This site poses a mixed chemical problem: acidic side chains sit among prolines and aromatic rings, much of it on loops, so a binder must accommodate both charged and greasy surfaces. The target is a Knr4/Smi1-like domain-containing protein from Actinomycetes, and the binder is an 80-residue miniprotein. Every structure and binding outcome here is computed, and nothing is measured.

Target: MNTSYGWSDLFPEEEPAAEGPDQPPLPPGHGLHPPADESEVIRLEERLGVNLPPSYRQFLLYSDGWGVEEYSLWPVAEVGWLRDVDPSTVEAWSSRDDVPDDLYFVYGEEQNHHAIRREYLPDTLSVGLWDGDLLLNPHVMTPDGEWEAWLLAAWMPGAKRHRSFWGLMKDLCTP

Starting binder: MRSKKLLIEQLKFLLRRGKRFKRLGVDGDELREFIEKNYDILVLNHPDSDVVDDMSEFLDRDDITPDDFIKFVEEELKKL

Predicted complex (target, then binder):
């Protein structure tokens, strides 16, 4: 086992068959980068003032980002809080709706993707671009330290929300 | 909500998908269904935008190719 998460399964060496025209291509392994060093990840955590969620931290140690064409997971050097790296997106998603817990905390097929809590947006960590913003939300954590992970996209419009970076990436990287 | 930025991001998405339809050689009914789905989203979220009126007129065409759609989206982006 190279990791506690099966990252190599999500980025196969062989070019994956295209899913269909209304989905991004499955991520080929040739977009992977050399791993980040443990020291680089520690400096990122120090810069951000947090301990990164375990699955995302492990991904960076597996690959310092990923990128093919317009789809990206940022390398350590490009990761930052949304309020700092893209404040105009924070402004653009200003919603006035109050989203109650029983609407917001639904995961899986019954999730309402339009139910966005705008108060979380400035504090989300921007980790990539996948026909929208890939964001990690430290306001909603699992007991083992995973952060809620979002695909925030204008074409939904809304956010697909997962309990972890691993969960989000499984959804994006498998048919 | 600043609808212009989100409208631009939605159009950029449509451009990327149009290019994917072209690359995969998918056209006809599947392309039209995709455009119609996204037209409905635009109507709901950007009802006063000229893009909505322009896309309604574009959908009156019988033979829409991926190249036609890509060009349409590019021209709409230039207007914004």
């Amino acid at each position: 086992m190279n990791t506690s998460y099966g990252w190599s399964d999500l980025f196969p060496e062989e070019e994956p068959a295209a899913e269909g025209p209304d989905q991004p291509p499955l991520p080929p392994g040739h977009g992977l980068h050399p791993p980040a060093d443990e020291s680089e990840v520690i400096r990122l955590e120090e810069r951000l003032g947090v301990n990164l969620p375990p699955s995302y931290r492990q991904f960076l140690l597996y690959s310092d980002g990923w990128g093919v064409e317009e789809y990206s997971l940022w390398p350590v050097a490009e990761v930052g809080w949304l309020r700092d790296v893209d404040p105009s997106t924070v402004e653009a998603w200003s919603s006035r709706d109050d989203v109650p817990d029983d609407l917001y905390f639904v995961y899986g097929e019954e999730q309402n993707h339009h139910a966005i809590r705008r108060e979380y947006l400035p504090d989300t960590l921007s980790v990539g671009l996948w026909d929208g913003d890939l964001l990690l939300n430290p306001h909603v954590m699992t007991p083992d330290g995973e952060w809620e992970a979002w695909l925030l996209a204008a074409w939904m419009p809304g956010a697909k929300r997962h309990r972890s970076f691993w969960g989000l990436m499984k959804d994006l990287c498998t048919p | 909500m600043r609808s212009k930025k989100l409208l631009i991001e939605q159009l950029k998405f449509l451009l990327r998908r149009g290019k994917r339809f072209k690359r995969l050689g998918v056209d006809g009914d599947e392309l039209r269904e995709f455009i119609e789905k996204n037209y409905d989203i635009l109507v709901l979220n950007h009802p006063d935008s000229d893009v909505v009126d322009d896309m309604s007129e574009f959908l009156d065409r019988d033979d829409i190719t991926p190249d036609d759609f890509i060009k349409f989206v590019e021209e709409e982006l230039k207007k914004l």

Each trial makes one swap in the baseline, the best design so far, which begins as the starting binder.

Problem: True or false: R17N changes binding very little.

Solution: False; predicted binding deteriorates sharply. Arg17, on the binder's first helix, forms salt bridges with target Asp22 and Asp131. Asparagine is short and neutral, probably unable to replace them, and the variant finds no reliable placement.

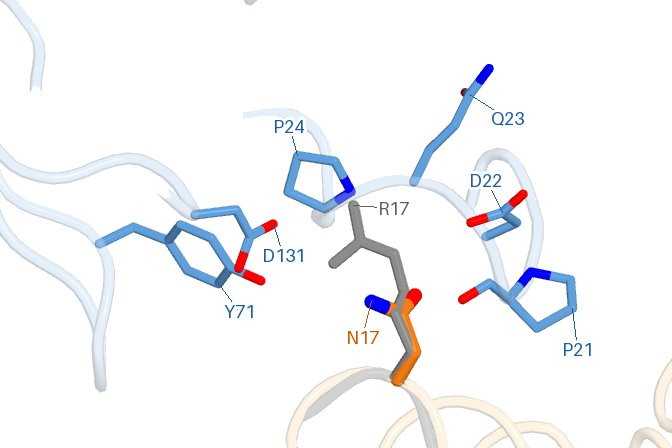
R17N overlaid on the baseline pose near target Asp22 and Asp131, with the old side chain gray, the new one orange and target residues blue. Dashes in these pictures mark polar contacts in a single prediction; the text goes by what most predictions agree on, which may be fewer bonds.

Problem: If the baseline acquires L24E, which way does binding move?

Solution: Far downward, the prediction says. Leu24, on the first helix, rests against target Gly20 and Pro21. With glutamate the binding geometry becomes uncertain, perhaps because this nonpolar patch cannot compensate a charge.

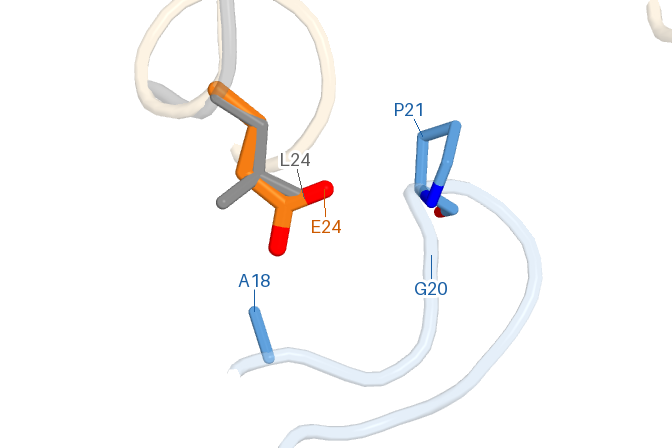
L24E overlaid on the baseline pose near target Gly20 and Pro21.

Problem: Should I worry that R17E might wreck binding?

Solution: Yes, binding is predicted to worsen greatly. The swap puts a negative charge where arginine pairs with target Asp22 and Asp131. Attraction presumably becomes repulsion, and no dependable complex emerges.

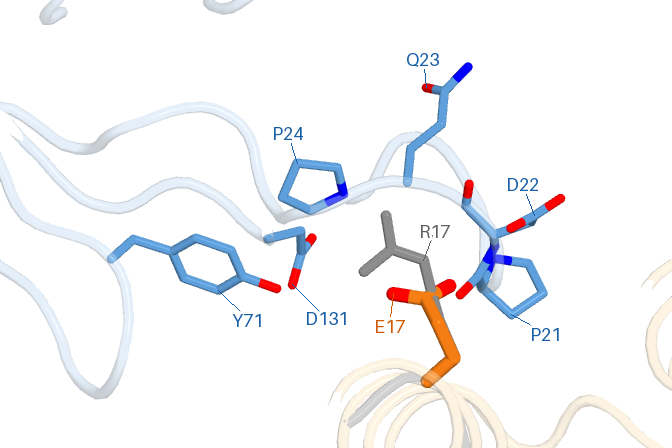
R17E overlaid on the baseline pose near target Asp22 and Asp131.

Problem: True or false: I41D leaves binding much as it is.

Solution: False; modelled binding deteriorates. Ile41, on the second helix, grazes target Trp155 and Pro157. Aspartate brushes only Trp155, and binder Lys37 loses its salt bridge to target Asp22. A carboxylate seems ill suited to these rings.

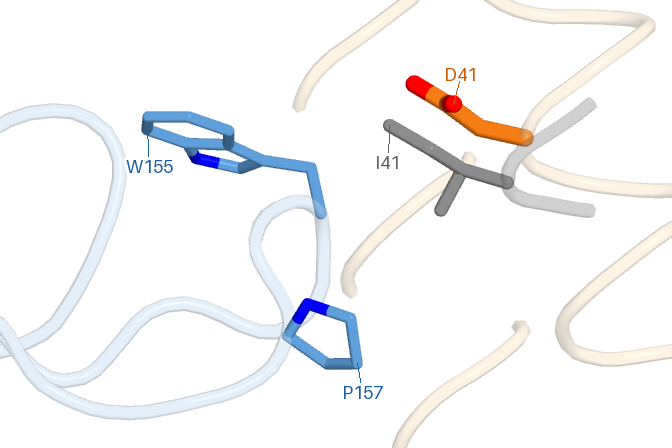
I41D beside target Trp155 and Pro157.

Problem: Suppose the baseline gains N45L. Where does binding go?

Solution: Steeply downward, in the prediction. At this second-helix position, asparagine and leucine both lie against target Pro157, and binder Gln10 even gains contact with target Ala154. The contacts do not explain the loss.

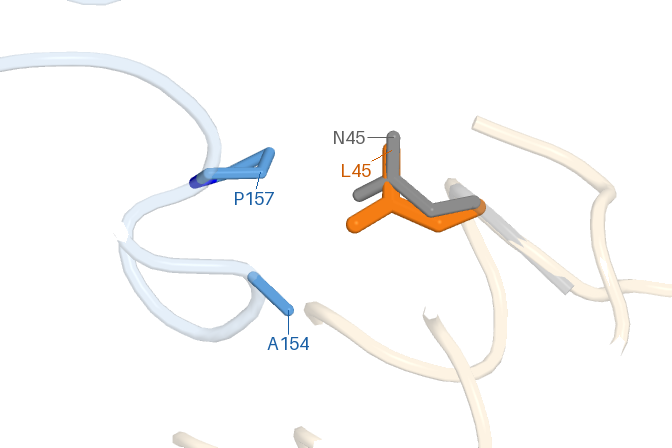
N45L beside target Ala154 and Pro157.

Problem: I'm worried about R16L. Should I be?

Solution: Yes, predicted binding falls a long way. Arg16, on the first helix, leans on target Glu70 and forms a salt bridge with target Asp131. Leucine retains only the Glu70 contact, suggesting that the charge matters.

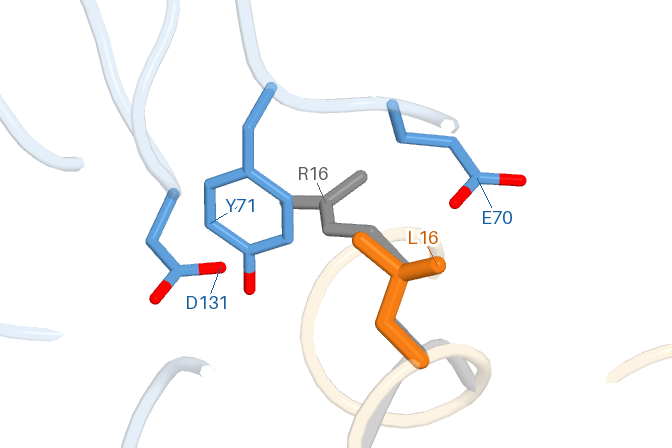
R16L beside target Glu70, Tyr71 and Asp131.

Problem: True or false: R17P makes little difference to binding.

Solution: False; computed binding drops severely, with no trustworthy arrangement of the complex. Proline cannot pair with target Asp22 and Asp131, and may also distort the helix. Lost positive charge is the common thread with asparagine and glutamate.

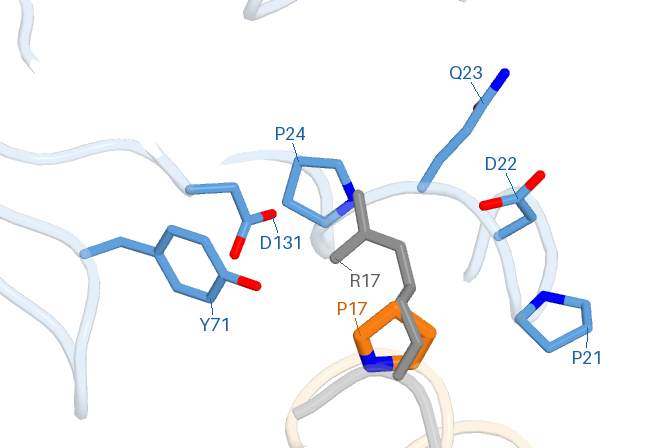
R17P overlaid on the baseline pose near target Asp22 and Asp131.

Problem: With F34S in the baseline, which direction does binding take?

Solution: A large step down is predicted. Phe34, on the second helix, lies against target Asp22, whereas the serine variant has no settled placement. Removing the ring may strip support from that contact or from the binder's own fold.

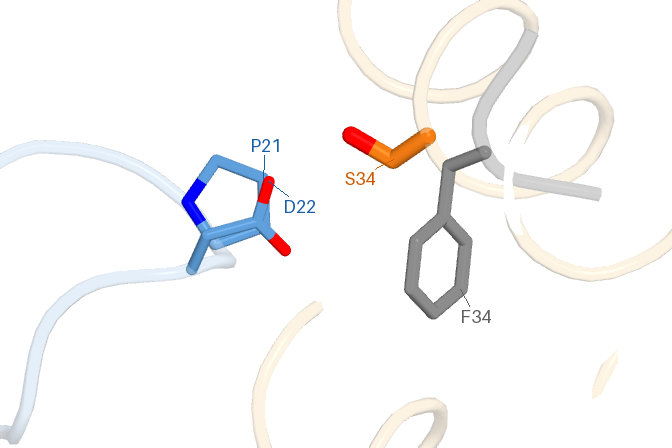
F34S near target Pro21 and Asp22.

Problem: Is there reason to fear L6Q?

Solution: Yes, binding is expected to suffer badly. Leu6, on the first helix, nestles against target Ala92, Trp93 and Ala154. Glutamine leaves the docking uncertain, plausibly because its polar amide suits this hydrophobic patch poorly.

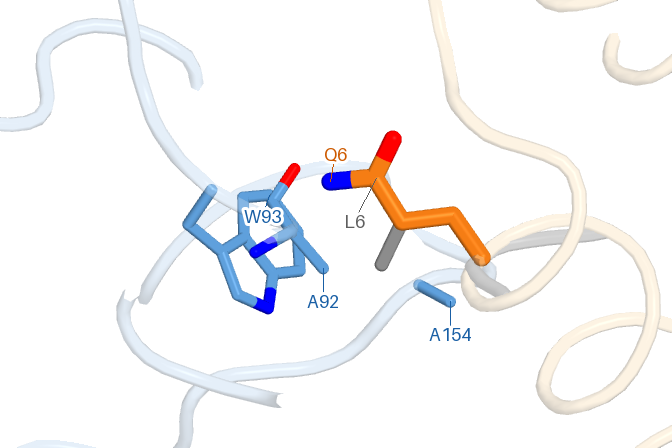
L6Q overlaid on the baseline pose near target Ala92, Trp93 and Ala154.

Problem: True or false: R16I hardly affects binding.

Solution: False; predicted binding deteriorates greatly. Isoleucine keeps arginine's contact with target Glu70 and adds target Tyr71, but forfeits the salt bridge to target Asp131. As with leucine, nonpolar contact appears a poor substitute for the ion pair.

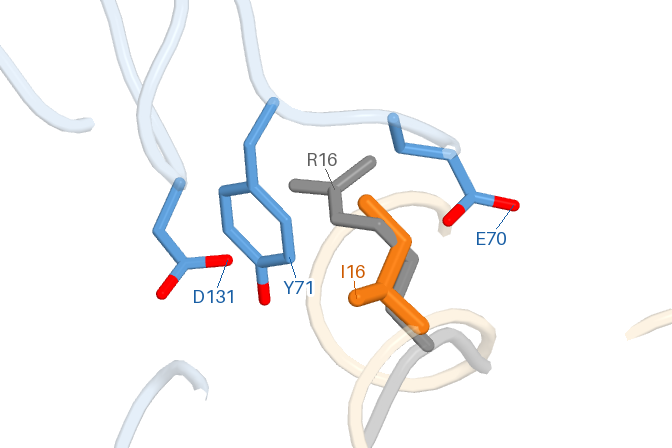
R16I beside target Glu70, Tyr71 and Asp131.

Problem: If the baseline takes on L6A, how does binding respond?

Solution: It is predicted to plunge, and the binder's position becomes unclear. Alanine is nonpolar but probably too small to cover target Ala92, Trp93 and Ala154 as leucine does.

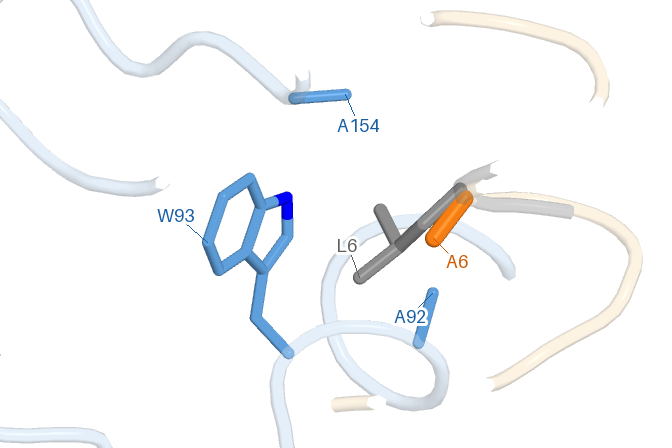
L6A overlaid on the baseline pose near target Ala92, Trp93 and Ala154.

Problem: Should I worry that L6I might spoil binding?

Solution: No, it is predicted to enhance it, and this design becomes the baseline. Isoleucine meets the same target residues as leucine: Ala92, Trp93 and Ala154. Binder Gln10 gains contact with Ala154, while binder Lys5 loses its hydrogen bond to target Ser88 and binder Arg17 stops pressing against target Asp22, though their salt bridge remains. Unlike glutamine or alanine, isoleucine preserves greasy bulk. Its branching may fit better, but the contacts alone do not explain the gain.

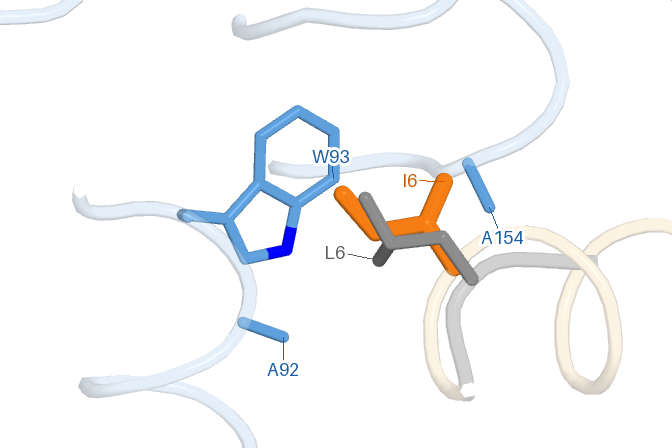
L6I beside target Ala92, Trp93 and Ala154.

Problem: True or false: added to the L6I baseline, N45Q changes binding very little.

Solution: False; modelled binding deteriorates. Glutamine keeps asparagine's contact with target Pro157, and binder Arg17 again presses against target Asp22. Neither explains the decline, though this result and leucine's together hint that larger side chains fit less well.

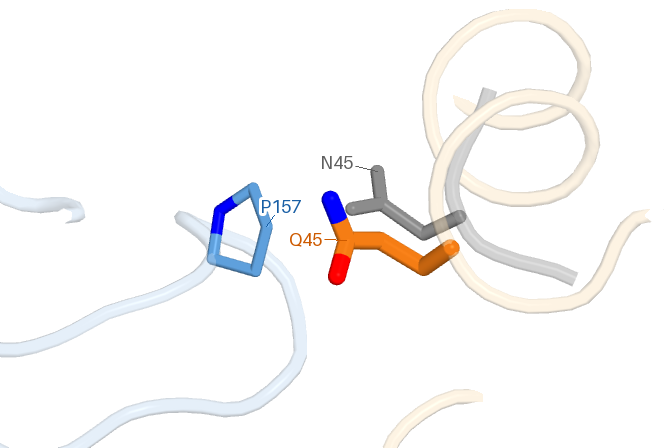
N45Q beside target Pro157.

Problem: Imagine the baseline with K37L. Which way does binding shift?

Solution: Downward, by prediction. Lys37, on the second helix, forms a salt bridge with target Asp22, whereas leucine makes no lasting target contact. Binder Arg17 loses its bridge to Asp22 too. Like charges also draw close: binder Glu30 to target Asp22, and binder Arg2 to target Arg96. A new salt bridge between binder Arg23 and target Glu69 apparently cannot compensate.

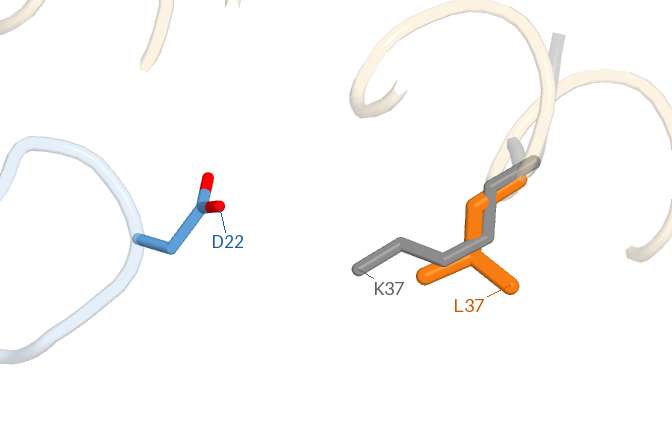
K37L near target Asp22.

Problem: I'm worried Q10H might wreck binding. Should I be?

Solution: No, predicted binding improves, so Q10H joins L6I in the baseline. On the first helix, histidine contacts target Ala154 and Trp155 just as glutamine does, and binder Arg17 regains close packing with target Asp22. The flat imidazole ring may sit better against tryptophan than a flexible amide.

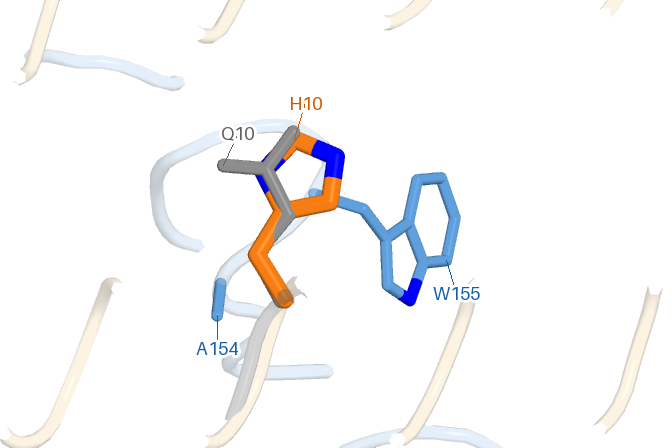
Q10H beside target Ala154 and Trp155.

Problem: True or false: D40K changes binding very little.

Solution: True, as predicted here, and the baseline stays. Neither aspartate nor lysine at this second-helix position contacts the target consistently, which may be why the charge reversal is tolerated. Binder Arg20 loses a hydrogen bond to target Tyr71 without evident cost.

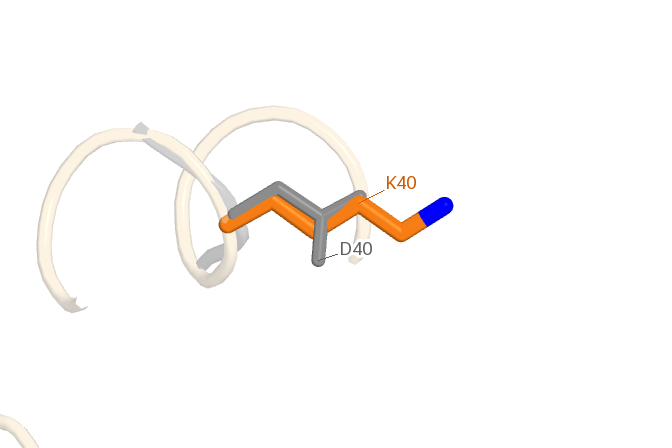
D40K, with no target residue close enough to be drawn.

The best design overall is L6I/Q10H, which has a confidently modelled interface and is predicted to bind better than the start.

Final binder: MRSKKILIEHLKFLLRRGKRFKRLGVDGDELREFIEKNYDILVLNHPDSDVVDDMSEFLDRDDITPDDFIKFVEEELKKL

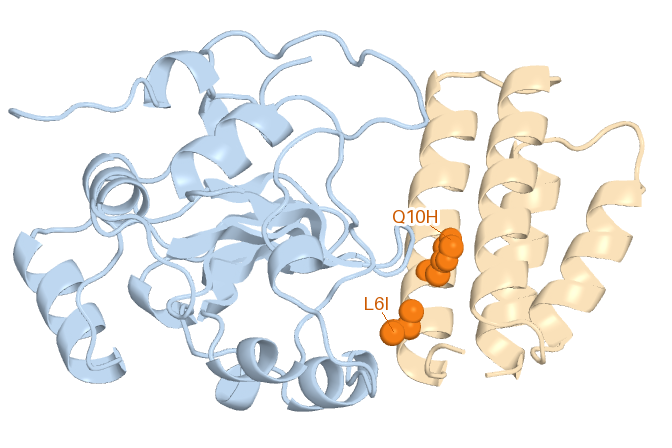
The whole final complex, with the target pale blue, the binder pale orange and the changed side chains, Ile6 and His10, as orange spheres.

The predictions favor positive charge facing the target's acids: binder Arg16 at Asp131, Arg17 at both Asp22 and Asp131, and Lys37 at Asp22. They also favor bulky nonpolar side chains, with binder Ile6 on the target's Ala92, Trp93 and Ala154 patch, Leu24 against Gly20 and Pro21, Phe34 beside Asp22, and Ile41 near Pro157. Histidine is preferred to glutamine at binder position 10, against target Ala154 and Trp155, and asparagine is the best of those tried at position 45.

By the same predictions, avoid neutralizing or reversing the salt-bridging charges, shrinking the side chains at binder positions 6 and 34, or placing polar or acidic groups where positions 6, 24 and 41 meet nonpolar surface. Binder position 40, away from the target, appears to accept either charge.